# Substitutions in an antibody Fv against a HicA toxin

The target was a bacterial HicA family toxin from a type II toxin-antitoxin system.

Target sequence: MRIRNLIAQLEDAGFVLVRTRGDHRIYEYRDATDHHLIAEVTIAGHDPDNAPPYLIREVRDAIEAAGGTWED

Starting Fv, with each chain numbered sequentially: VH: EVQLVQSGAEVKKPGESLKISCKGSGYTYDSYLIAWVRQMPGKGLEWMGMITMKNLFPRYSPSFQGQVTISADKSITTAYLQWSSLKASDTAMYYCARFEMRTPPERIYWGQGTLVTVSS VL: DIVMTQTPLSSPVTLGQPASISCRSSQSVVTRLGNNYLSWLQQRPGQPPRLLIYKASNRASGVPDRFSGSGAGTDFTLKISRVEAEDVGVYYCMQIRQKPYTFGGGTKVEIK

None of these binders was made or tested, and all structures and binding effects are computed predictions.

Mutant 1. The short version for heavy M101R: likely worse binding than the starting design, our first incumbent. In CDR-H3, the methionine had rested against target E64 and G67 while its backbone hydrogen-bonded to that of target W70. The mutant could not be placed reliably on the target, but a long, charged side chain may have been a poor fit for this spot.

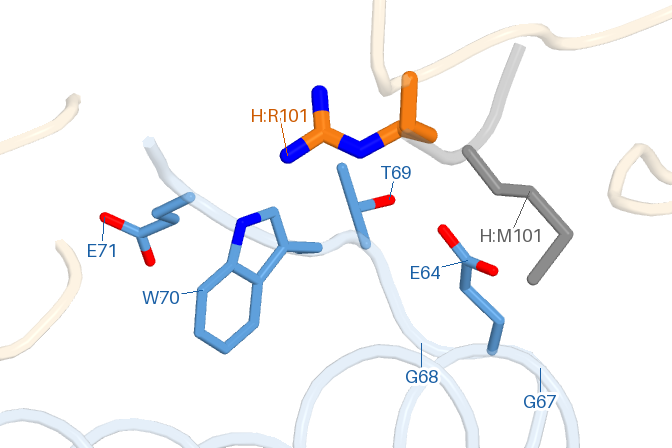
Heavy M101R laid onto the earlier design's pose, with the old side chain gray, the new one orange, and target residues including E64, G67 and W70 blue. Here and below, any dashes link polar atoms that lie close in one sampled model; the text follows the consensus of the predictions, so the two can differ.

Mutant 2. When light K99S was introduced, the predicted complex was weaker. This CDR-L3 lysine had donated a hydrogen bond to the backbone of target G67. Serine may have been too short to occupy the same space, though there was no trustworthy model of the complex to confirm it.

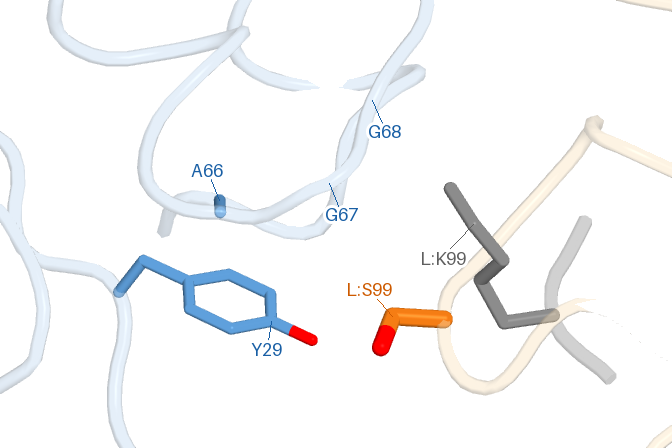
Light K99S with target Y29, A66, G67 and G68.

Mutant 3. With heavy R102N, predicted binding suffered. The CDR-H3 arginine had formed salt bridges with D61 and E64 on a target helix, and lay against target R60 despite their shared charge. The mutant's binding geometry was uncertain, but short, neutral asparagine cannot form salt bridges, a plausible reason for the drop.

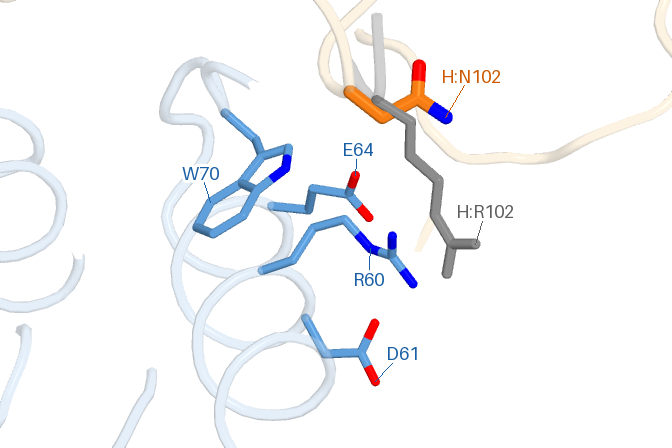
Heavy R102N with target R60, D61, E64 and W70.

Mutant 4. The verdict on heavy T52R: likely worse binding. This CDR-H2 threonine had only grazed target E64, A65 and G67. Arginine might seem a natural partner for the glutamate, yet no dependable pose emerged. Perhaps it was too long, or its charge was unwelcome so close to heavy K54.

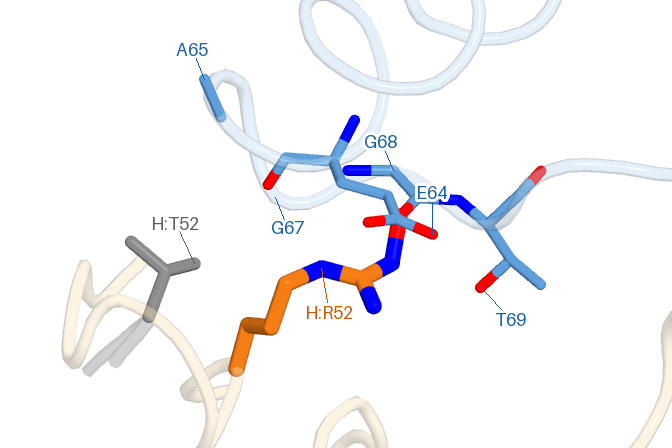
Heavy T52R with target E64, A65 and G67.

Mutant 5. When heavy T103D went in, the modelled complex was tighter, and this mutant became the incumbent. The CDR-H3 threonine had brushed target T69, W70 and D72, whereas aspartate settled against target E71. It also brought a negative charge near target D72, which is normally unfavorable. The closer packing may have outweighed that repulsion.

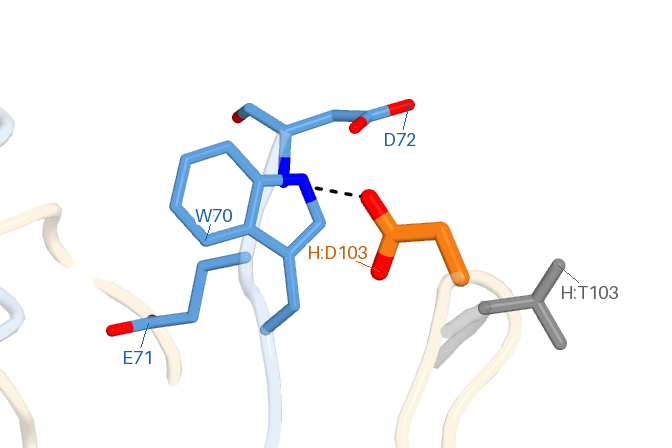
Heavy T103D with target W70, E71 and D72.

Mutant 6. As for heavy N55D, computed binding suffered. The CDR-H2 asparagine had hydrogen-bonded to the backbone of target A65, a residue that aspartate hardly touched. The two side chains are similar in shape, but aspartate lacks the amide that can donate to a backbone carbonyl, which probably explains the loss. A contact gained between light L33 and target N5 did not compensate.

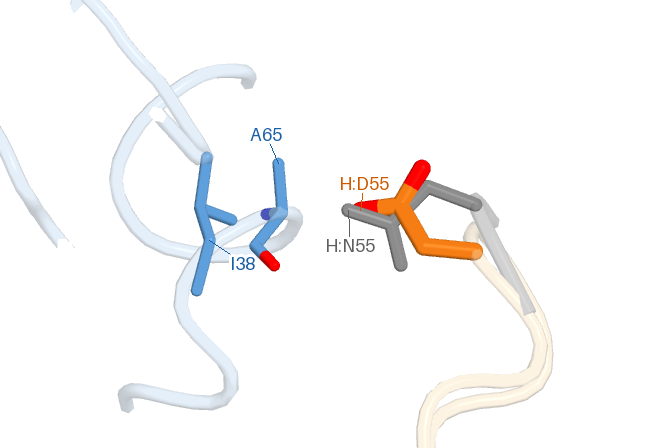
Heavy N55D with target I38 and A65.

Mutant 7. The short version for light R97K: likely no change, so the incumbent stayed. The CDR-L3 arginine had engaged target D12 through packing, a salt bridge and a hydrogen bond to its backbone. Lysine kept no consistent hold on the target, and the contacts did not explain why that cost so little.

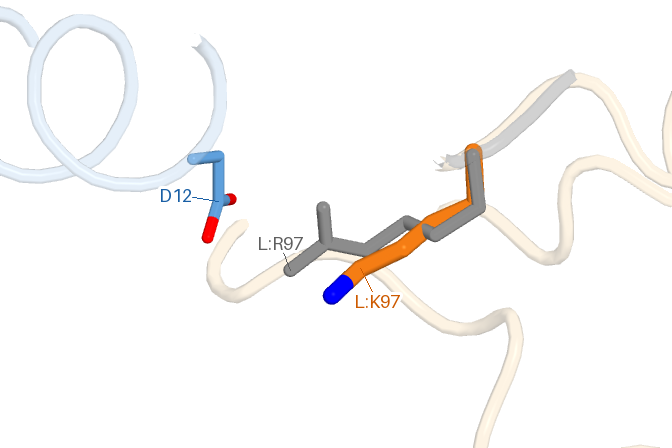
Light R97K with target D12.

Mutant 8. When heavy F57I was introduced, the predicted complex was about as tight as before. In CDR-H2, phenylalanine had leaned on target H36 and I38, while isoleucine reached only I38. Elsewhere, heavy R59 gained contact with target I38, light K99 packed against target G67, and light Y101 hydrogen-bonded to that glycine's backbone, but heavy D103 lost its packing with target E71. These shifts may have cancelled out, and the substitution was not kept.

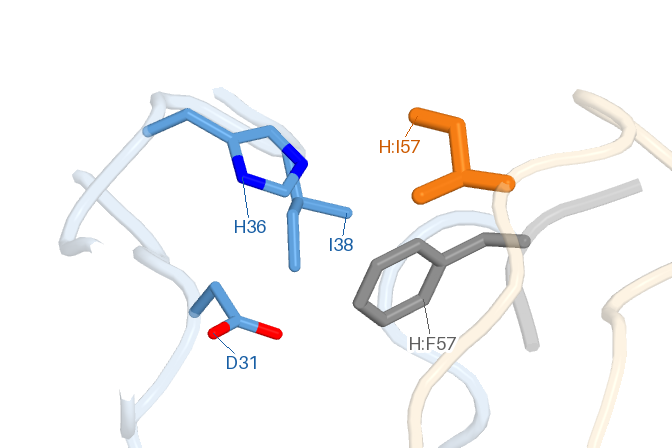
Heavy F57I with target D31, H36 and I38.

Mutant 9. With heavy F57H, modelled binding was essentially unaffected, and phenylalanine stayed. Histidine also kept target I38 and let go of H36, while light K99 gained packing against target G67. Both replacements suggested that the H36 contact was dispensable.

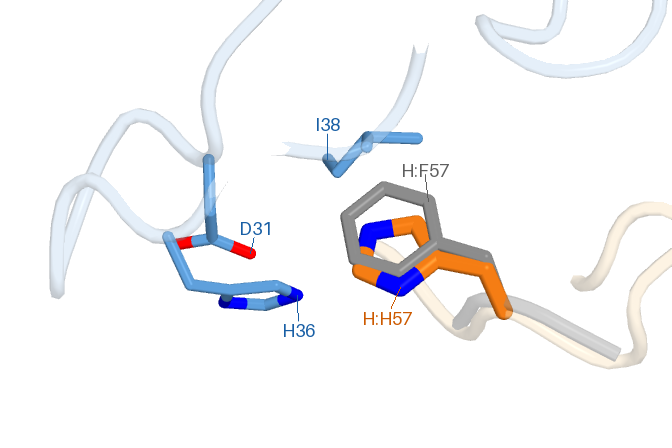
Heavy F57H with target D31, H36 and I38.

Mutant 10. The verdict on light K99Q: likely no change, leaving the incumbent in place. Glutamine gave up the hydrogen bond to the backbone of target G67 and merely skimmed that residue and target Y29. Heavy D103 also lost its packing against target E71. Since glutamine was tolerated where serine had not been, length may have mattered more than the charge or the bond, although the two were tried on different incumbents.

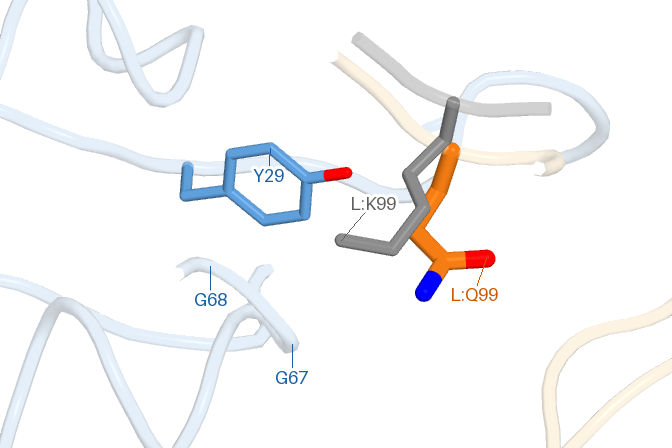
Light K99Q with target Y29, G67 and G68.

Mutant 11. When heavy T52L went in, the computed affinity was about the same, so threonine remained. Leucine turned a glancing touch on target G67 into real packing. However, light Y37 lost target T69, and light R97 lost its packing with target D12 and its hydrogen bond to that backbone. The local gain may have been offset across the interface.

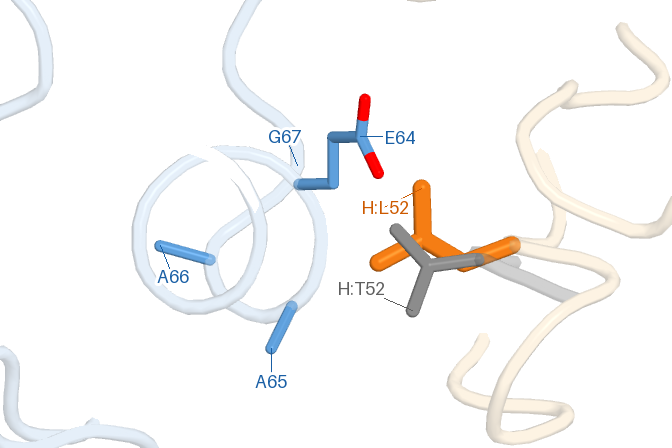
Heavy T52L with target E64, A65, A66 and G67.

Mutant 12. With heavy P58E, predicted binding improved, giving a new incumbent. Neither proline nor glutamate made lasting contact with the target from this CDR-H2 position, but neighboring heavy F57 gained packing against target Y29 and A66. Proline restricts the backbone, so replacing it may have let the loop seat the aromatic ring better.

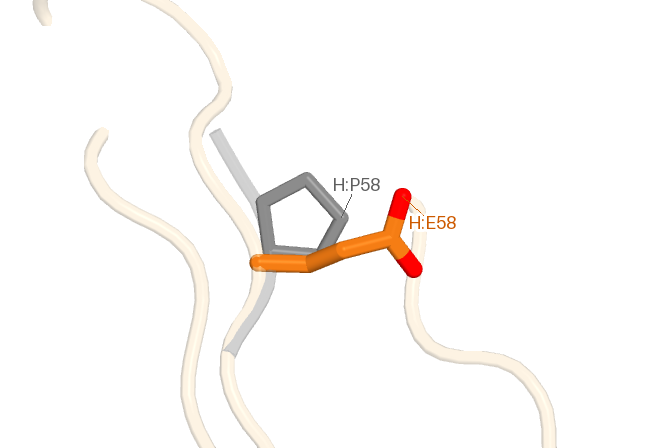
Heavy P58E, with no target residue close enough to be drawn.

Mutant 13. The short version for heavy M101L: likely better binding, and it was carried forward. Leucine preserved the packing against target E64 and G67 and the backbone hydrogen bond with target W70, while heavy K54 gained contact with target A65. Uncharged, unlike arginine, and less flexible than methionine, leucine may have filled the same space at a lower cost in lost motion.

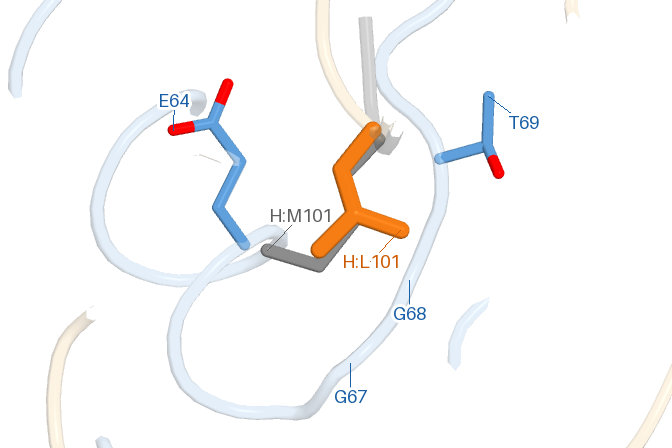
Heavy M101L with target E64, G67, G68 and T69.

Mutant 14. When heavy R102K was introduced, the modelled complex was weaker. Lysine kept the positive charge but lost the salt bridges to target D61 and E64, making only faint contact with E64 and W70. Packing also disappeared between heavy K54 and target E64, and between light Y37 and target T69. Together with the asparagine result, this suggested that the site depended on arginine's reach and broad guanidinium group.

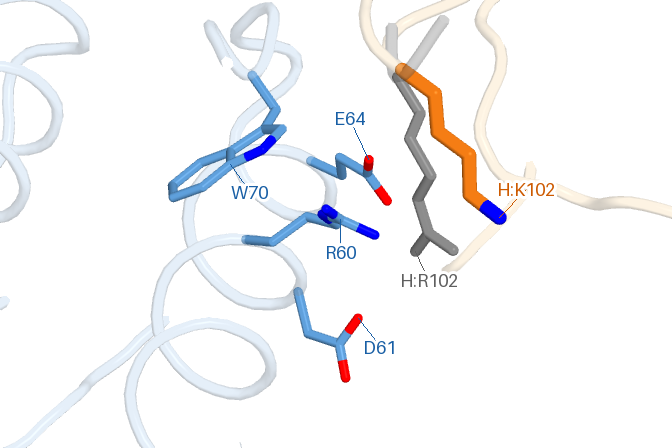
Heavy R102K with target R60, D61, E64 and W70.

Mutant 15. As for heavy E106L, computed binding improved, and the mutant took over as incumbent. The CDR-H3 glutamate had made no stable target contact, and leucine only just reached target T69. Nearby, though, heavy D103 gained a backbone-to-backbone hydrogen bond with target D72. In exchange, light R32 lost its packing with target E11 and salt bridge with target D12, and light R97 lost its hydrogen bond to the D12 backbone. Removing a negative charge may have helped CDR-H3 settle against the target's acidic tail.

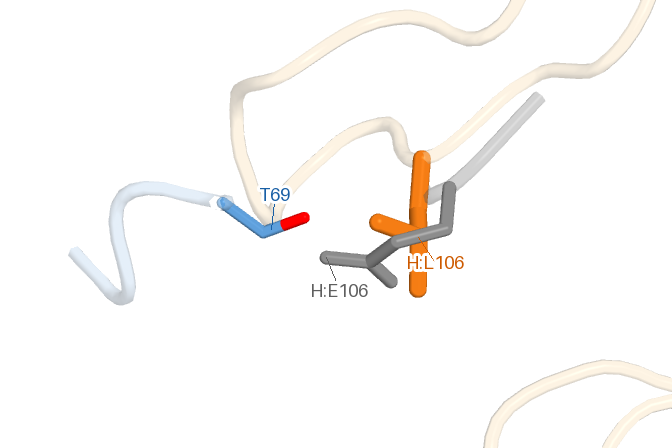
Heavy E106L with target T69.

Mutant 16. The verdict on light L33V: likely worse binding. The CDR-L1 leucine had spanned target Q9 and E71, but valine, one carbon shorter, reached only E71. Light R32 regained its salt bridge with target D12, while light R97 lost packing there and heavy D103 came near the like charge of target E71. The shorter reach was a plausible cause.

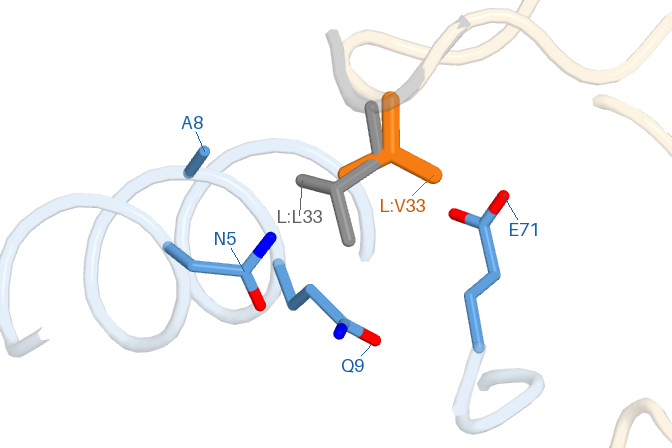
Light L33V with target N5, A8, Q9 and E71.

The best design overall was mutant 15, carrying heavy P58E+M101L+T103D+E106L and an unchanged light chain. It was predicted to bind far better than the starting design, and its interface was modelled with confidence.

Final sequence: VH: EVQLVQSGAEVKKPGESLKISCKGSGYTYDSYLIAWVRQMPGKGLEWMGMITMKNLFERYSPSFQGQVTISADKSITTAYLQWSSLKASDTAMYYCARFELRDPPLRIYWGQGTLVTVSS VL: DIVMTQTPLSSPVTLGQPASISCRSSQSVVTRLGNNYLSWLQQRPGQPPRLLIYKASNRASGVPDRFSGSGAGTDFTLKISRVEAEDVGVYYCMQIRQKPYTFGGGTKVEIK

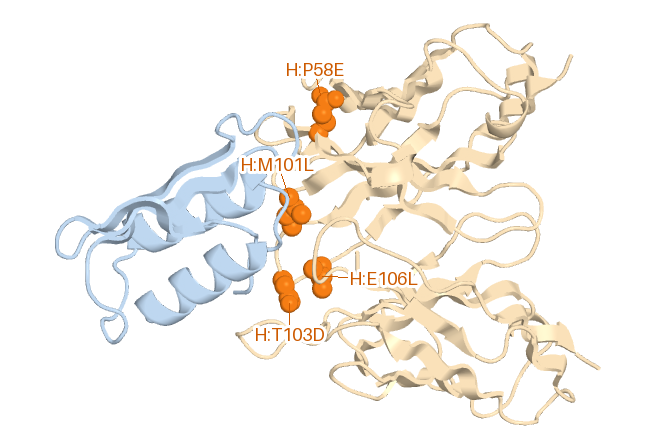
The whole final complex, with the target pale blue, the binder pale orange, and side chains that differ from the start as orange spheres.

So what did this target want from a binder? At the helix bearing target D61 and E64, the predictions favored positive partners: heavy K54, which was never varied, and specifically arginine at heavy 102. Beside them, they preferred hydrophobic leucine at heavy 101 and neutral asparagine over aspartate at heavy 55.

Along the target's tail, the favored design paired backbone with backbone, joining heavy L101 and D103 to target W70 and D72. Light T31, N35 and Y37, also never varied, surrounded target E71, and light 33 did better with a leucine long enough to reach target Q9 as well. Glutamate at heavy 58 and leucine at heavy 106 were favored despite little or no target contact, probably through their effects on neighbors.

The predictions left room for isoleucine or histidine at heavy 57, leucine at heavy 52, lysine at light 97 and glutamine at light 99, at least in the designs where each was tried. They argued against arginine at heavy 52 or 101, aspartate at heavy 55, and shortening heavy R102 to lysine or asparagine, light L33 to valine, or light K99 to serine.